Researcher: The target is the sulfurtransferase complex subunit TusB, from Gammaproteobacteria: MTGRVHVLSKAPDHPRHQRCLTMLGPGDTLVLTATALKRLAHREPLDGVQAGRILALTEAPENLTLPPGCTAITHAAFVEQVLTAHQPVFW

The starting nanobody, numbered sequentially, is: QVQLVESGGGLVQPGGSLRLSCAASGFTFSDHPMSWVRQAPGEGFEWVSSITEDGTAYDGDSAKGRFTTSRDDAKNTLYLQMSNLQPEDTGVYYCATFLESEDQDSKFSWGQGTQVTVSS

In silico complex, binder last:
């Protein structure tokens, strides 16, 4: 029942990007950093991803096209997610 | 090599004030948001405040109205001005940032911390 927070900082063509996505479950939270977002925002590669929440780390969501199903969080909220996570995973 | 070094902690009486500093090196300080977090003895970490690259500060519940976060990009230094300190503010204070790497593990980095003790 306990979900984990996964922090993905690799671009879509990096092996860890796809590996991260395959490891997600419905109770997990996925946080996409700026590097993971840059090329991702031009595609819809998150279809079928099993995370319960998908968050984009950005201070300026209005300057970025977010993938469908992705909600922006600030750096402050990101720090809180990491601090309260049971076992955060950094990819 | 990334370094974050906190300083300025100490022993103060309730109602007192302290100014914490965090000296940063090994990365482009001005390009990164920075945060203050703290840990009381026997407790988990608590977010205190964050400040964006352009200097906009966001305060946690514990900091609102009492603490002011600022940065000096010319000196690569983050500051936390604390006033009206109470015993509940006792703990180790860390500055922190998230550093991305395409080649290596990205990481959430923080320093060794500076002790703040508020005691009657």
């Amino acid at each position: 029942m306990t979900g984990r927070v996964h922090v993905l900082s690799k671009a879509p063509d990096h092996p860890r990007h796809q590996r991260c996505l395959t490891m997600l479950g419905p109770g997990d939270t996925l946080v996409l950093t700026a590097t993971a977002l840059k090329r991702l925002a031009h595609r819809e590669p998150l279809d079928g991803v099993q995370a319960g929440r998908i968050l984009a780390l950005t201070e300026a969501p209005e300057n970025l096209t977010l993938p469908p199903g992705c909600t922006a969080i600030t750096h402050a909220a990101f720090v809180e997610q990491v601090l309260t996570a049971h076992q955060p995973v950094f990819w | 090599q990334v370094q974050l070094v906190e300083s300025g902690g100490g022993l103060v009486q309730p109602g007192g004030s302290l100014r914490l500093s965090c000296a940063a090196s090994g990365f482009t300080f001005s390009d990164h948001p920075m945060s203050w977090v703290r840990q009381a003895p026997g407790e988990g970490f608590e977010w205190v405040s964050s400040i964006t690259e352009d200097g906009t500060a966001y305060d946690g519940d514990s900091a609102k109205g009492r603490f002011t976060t600022s940065r000096d990009d010319a000196k690569n230094t983050l500051y936390l001005q604390m006033s009206n300190l109470q015993p509940e503010d006792t703990g180790v204070y860390y500055c922190a940032t998230f550093l991305e790497s395409e080649d290596q593990d990205s990481k959430f980095s923080w320093g060794q911390g500076t002790q703040v003790t508020v005691s009657s």

Modeller: All structures and outcomes here are computed, not measured, so real binding may differ.

Researcher: What does S35I do in CDR1?

Modeller: Predicted affinity is lower. Serine hydrogen-bonds to target H75 and rests against V79. Isoleucine cannot make that bond, which may be why the model finds no reliable binding mode.

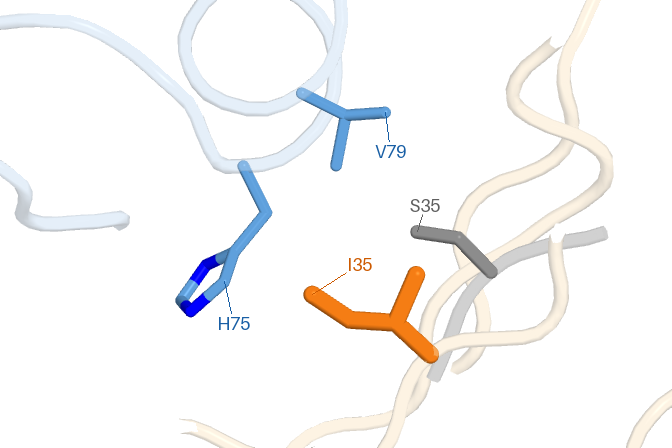
S35I near target H75 and V79, with the old side chain gray, the new one orange and target residues blue. Throughout, dashed lines are the polar contacts of just the one model drawn; some don't hold up in repeat predictions, and the text doesn't count them.

Researcher: And S106T, in CDR3?

Modeller: It is predicted to bind more weakly, with no dependable placement. Serine hydrogen-bonds to target S9. Threonine retains a hydroxyl, so its branched shape may be the difficulty.

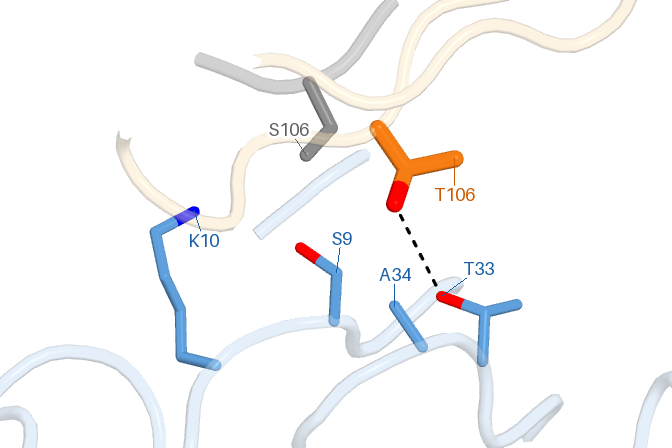
S106T near target S9, K10 and T33.

Researcher: What about S50T/F108L?

Modeller: Predicted binding is reduced. In CDR2, S50 sits against target A76, while F108 in CDR3 covers target F78, V79 and F90. The variant's position is uncertain, and either substitution could be responsible.

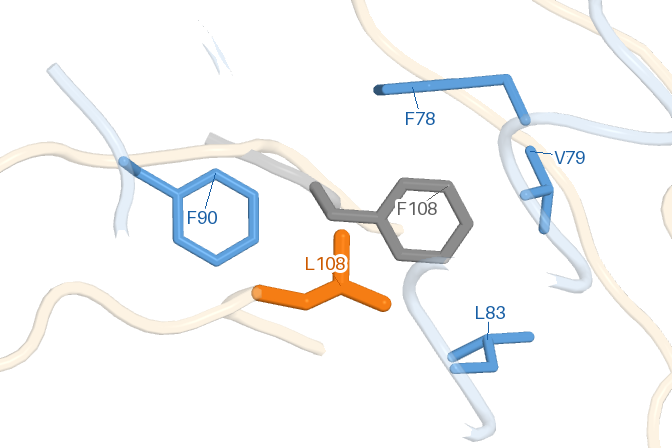
F108L near target F78, V79 and F90.

Researcher: How does S106P fare?

Modeller: Predicted affinity is higher, making this the best design so far. Proline gives up the hydrogen bond to target S9 but nestles against S9, F90 and W91. Its ring suits that aromatic surface and may stiffen the loop. Binder F98 also reaches target L57, and binder E102 and D105 gain salt bridges to R39 and K10, respectively.

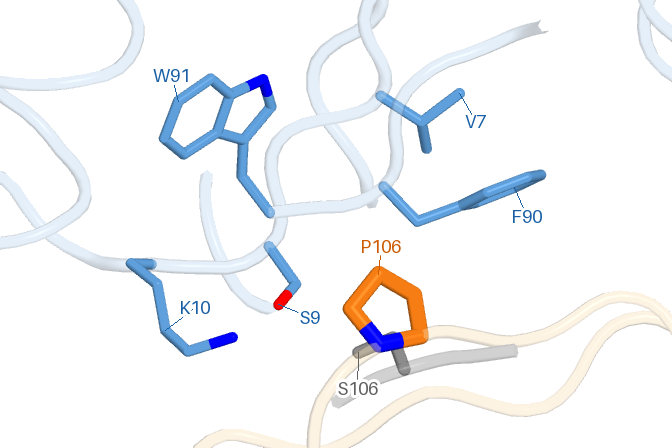
S106P near target S9, F90 and W91.

Researcher: What happens on adding E53T/Y58E in CDR2?

Modeller: Predicted binding is improved, and both are carried forward. E53 has no lasting contact, whereas threonine hydrogen-bonds to target E59, which binder P33 now touches too. Position 58 contacts target A76 as either residue. Replacing an acid near E59 with a hydrogen-bond donor plausibly helps, but the pair shares the credit.

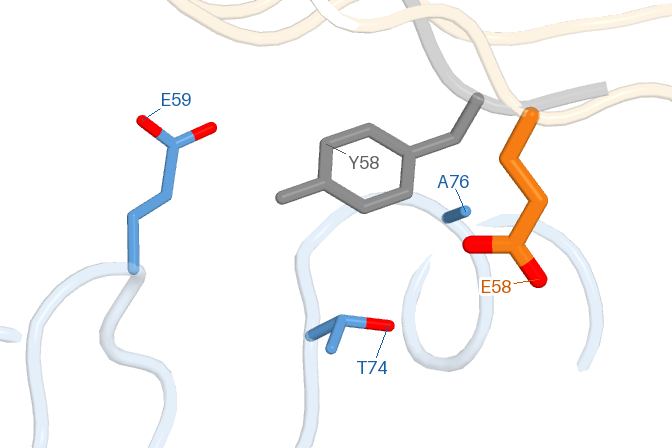
Y58E near target E59, T74 and A76.

Researcher: And S50R?

Modeller: It is much less likely to bind, by the model, which cannot place it convincingly. Serine lies against A76 on a target helix, where a long, charged arginine probably lacks room.

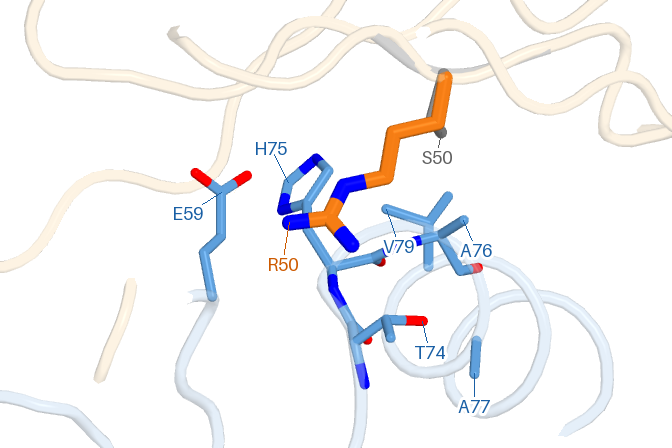
S50R laid onto the earlier design's pose, near target H75, A76 and V79.

Researcher: What does E58A/S101V do?

Modeller: Predicted affinity is far lower. Alanine loses glutamate's contact with target A76. In CDR3, S101 only grazes target S9 and K10, and valine holds no contact. Binder F98 also leaves target L57, and binder E100 loses its packing against T33 and its bond to the A34 backbone. The substitutions' effects cannot be separated.

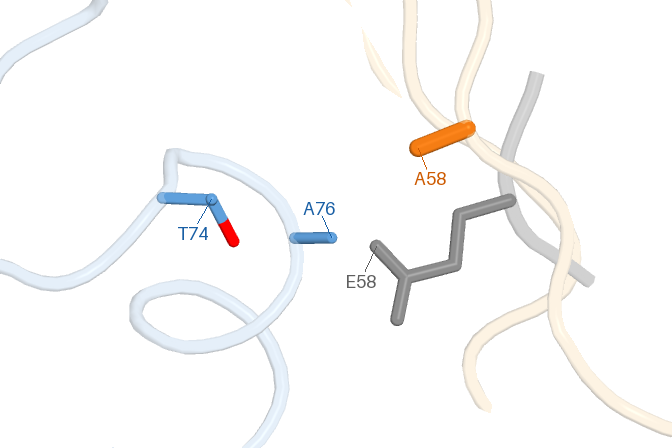
E58A near target T74 and A76.

Researcher: How about Q104E in CDR3?

Modeller: Predicted binding is essentially unchanged, so Q104 stays. Both residues hydrogen-bond to target K10 through their own backbone, which probably makes the side chain less important. Binder E100 loses its bond to the target's A34 backbone, at little apparent cost.

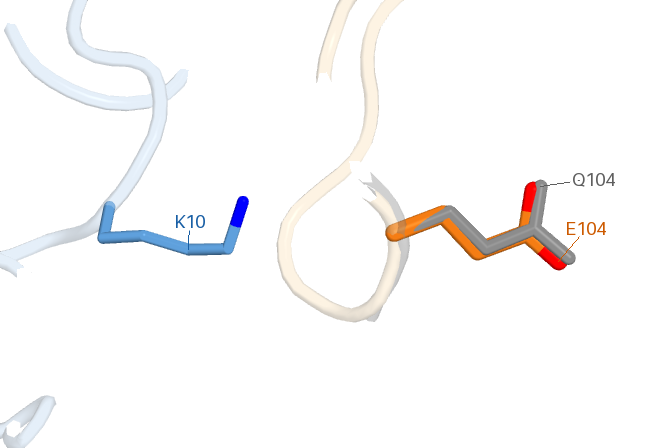
Q104E near target K10.

Researcher: And Q104E/P106S together?

Modeller: The pair is predicted to bind more weakly. Position 104 keeps its backbone bond, while serine trades proline's packing for a hydrogen bond to target S9. Binder S101 gains a backbone bond to K10, but binder F98 leaves L57 and binder E100 loosens its hold on T35. Since Q104E alone is neutral, losing proline is the likely cause.

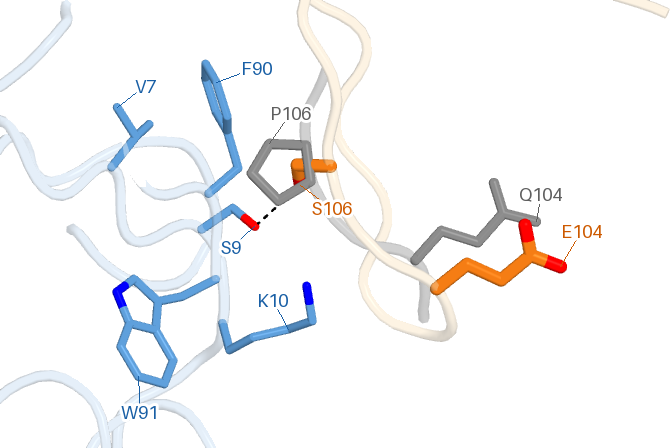
Q104E/P106S near target S9, K10, F90 and W91.

Researcher: What does F108Y do?

Modeller: Predicted binding is sharply reduced. In the best design so far, F108 lies against F78, V79 and V82 on a target helix. Tyrosine retains only V79, suggesting that its hydroxyl fits this hydrophobic patch poorly.

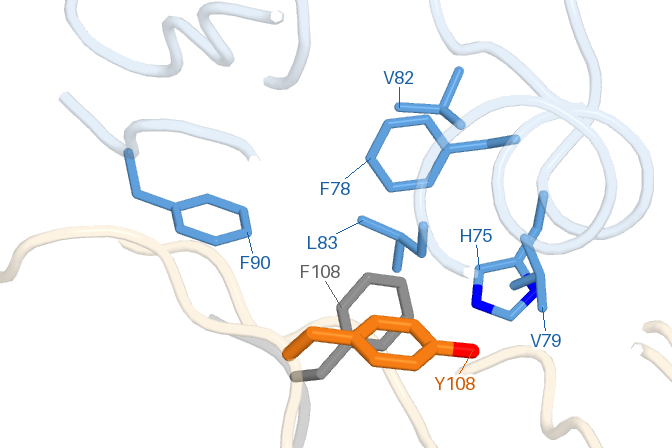
F108Y near target F78, V79 and V82.

Researcher: And F108G?

Modeller: Predicted affinity is much lower. Without a side chain, position 108 loses the patch entirely. Binder E100 picks up target A34, but framework V37 and F45 leave target L83, and binder T53 loses its bond to E59. The ring may therefore help seat the whole nanobody.

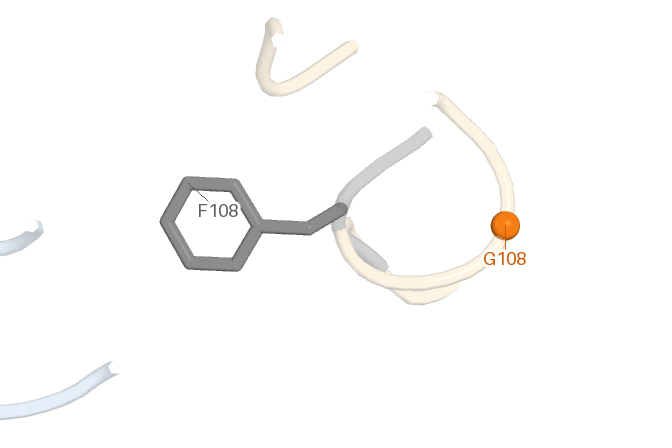
F108G, with the old binder laid onto the new pose and no target residue close enough to draw.

Researcher: What about F108L alone?

Modeller: It is less likely to bind, by the model, though the drop is smaller than with tyrosine or glycine. Leucine keeps only target V79, and binder E100 loses hydrogen bonds to A34 and T35. The patch seems to favor a broad, wholly nonpolar ring.

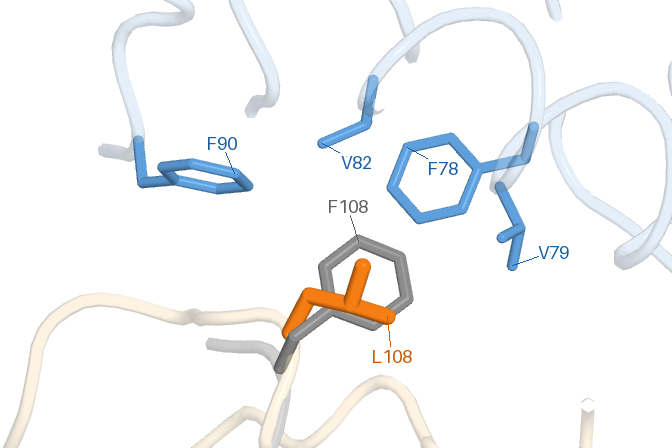
F108L near target F78, V79 and V82.

Researcher: How does F98R/E102T in CDR3 fare?

Modeller: It is predicted to bind far more weakly, with no trustworthy pose. F98 occupies a largely hydrophobic site formed by target V7, T33, L57, F78 and F90, and binder E102 pairs with R39. Burying a charge and removing that salt bridge could each contribute.

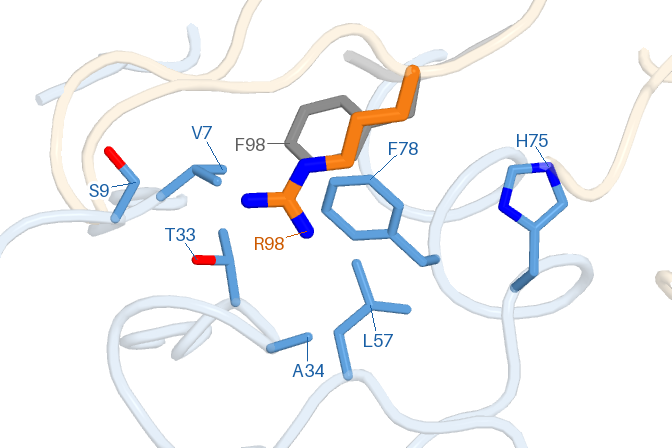
F98R laid onto the earlier design's pose, near target V7, L57 and F78.

Researcher: And S101L/E102T?

Modeller: Predicted binding is reduced. Neither new residue holds a contact, so the salt bridge to target R39 and serine's light touch on S9 and K10 disappear. Binder E100 also stops packing against T35, and binder Q104 loses its bond to K10. Either substitution might unsettle the loop.

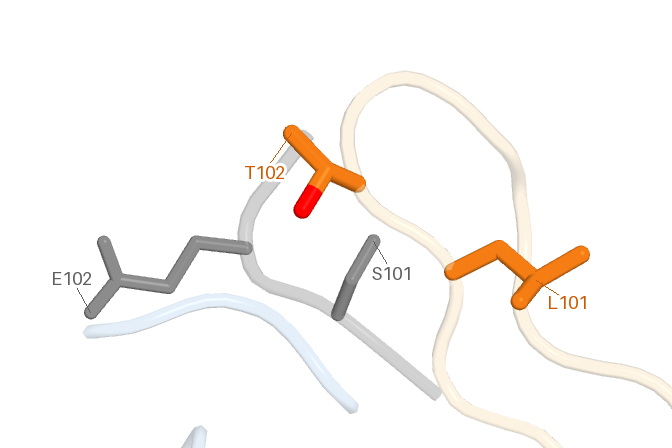
S101L/E102T, with the old binder laid onto the new pose and no target residue close enough to draw.

Researcher: What happens with F98L?

Modeller: Predicted affinity is higher, and this becomes the best design so far. Leucine keeps only target F78 from phenylalanine's contacts, and binder E100 loses its bond to A34, so the local contacts do not explain the gain. However, binder D105 now touches target W91 and binder F108 reaches F90. A smaller hydrophobic residue may let the loop settle better.

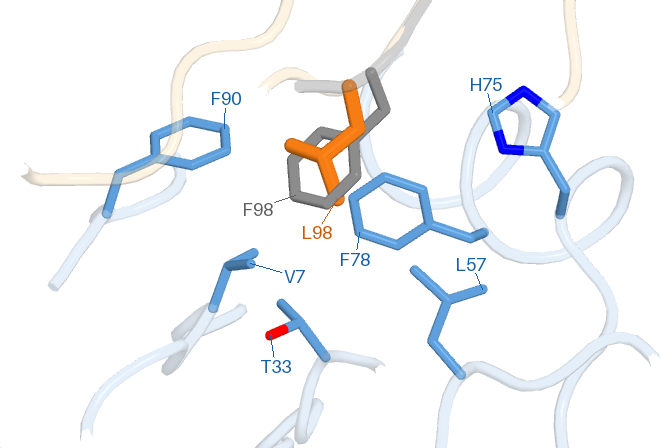
F98L near target V7, L57, F78 and F90.

Researcher: What about L98R/S101V?

Modeller: That variant is far less likely to bind, by the model, and its placement is unreliable. L98 contacts target F78, and binder S101 now makes a backbone hydrogen bond to S9. Arginine probably suits the hydrophobic site poorly, but valine may contribute too.

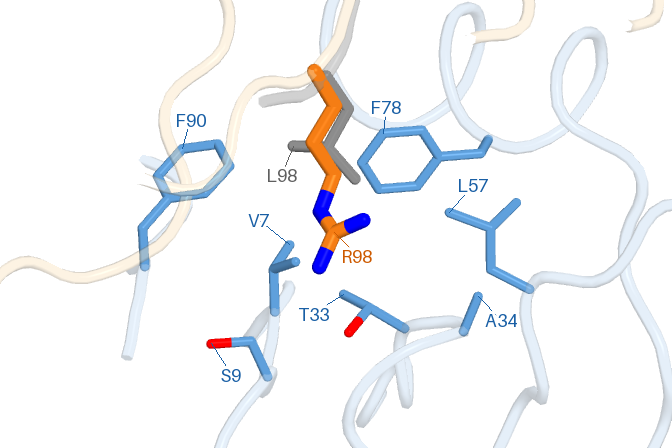
L98R laid onto the earlier design's pose, near target V7, L57 and F78.

Researcher: And P33K in CDR1?

Modeller: Predicted affinity is much lower, and no convincing complex emerges. Proline fits against target E59 and H75. Lysine could in principle pair with E59, but its length and flexibility may disrupt that close fit.

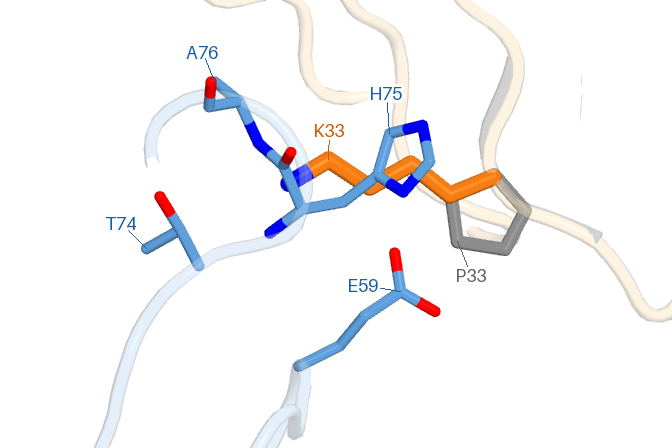
P33K laid onto the earlier design's pose, near target E59 and H75.

Researcher: What does L98T do?

Modeller: Predicted binding is greatly reduced. Threonine touches target F78 just as leucine does, so that contact does not explain the difference. It may be too short and polar for this site.

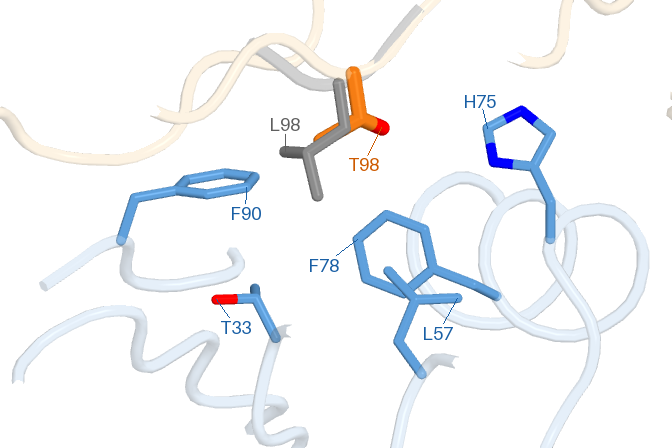
L98T near target T33, L57 and F78.

Researcher: Which design is best overall?

Modeller: The one carrying E53T/Y58E/F98L/S106P. It is predicted to bind far more tightly than the starting nanobody, with moderate confidence in the interface. Its sequence is: QVQLVESGGGLVQPGGSLRLSCAASGFTFSDHPMSWVRQAPGEGFEWVSSITTDGTAEDGDSAKGRFTTSRDDAKNTLYLQMSNLQPEDTGVYYCATLLESEDQDPKFSWGQGTQVTVSS

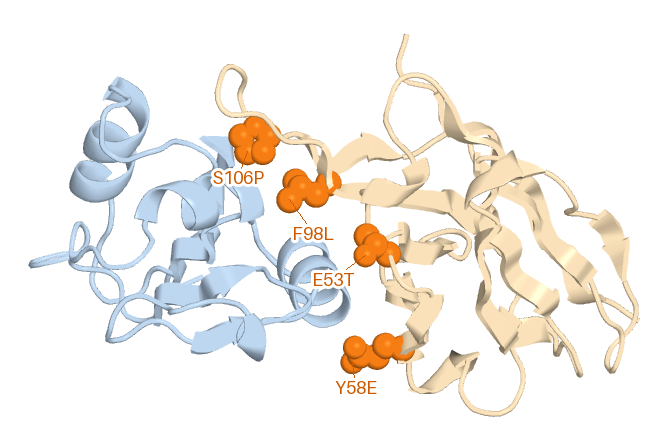
The final complex, with the target pale blue, the binder pale orange and the substituted side chains as orange spheres.

Researcher: What does this target want from a binder?

Modeller: The predictions favor well-fitted nonpolar side chains in CDR3: leucine at 98 against target F78, proline at 106 against F90 and W91, and phenylalanine at 108 against V79, V82 and F90. Framework V37, W47 and W110 cover more of the target helix running through A76 and L83.

Around that core, they favor keeping compact P33 and S35 at target H75, and small S50 at A76. Binder T53, bonding to target E59, and E58, touching A76, are favored as a pair. The modelled polar contacts join binder E100 to target T33 and T35, binder E102 to R39, and binder D105 to K10 and R16, although none is tested alone. Position 104 accepts glutamine or glutamate.

The predictions argue against long, charged residues at 33 and 50, isoleucine at 35, polar residues at 98, serine or threonine at 106, and shrinking the ring at 108 or giving it a hydroxyl. Replacing S101 with valine or leucine also looks risky, though that evidence comes only from paired substitutions.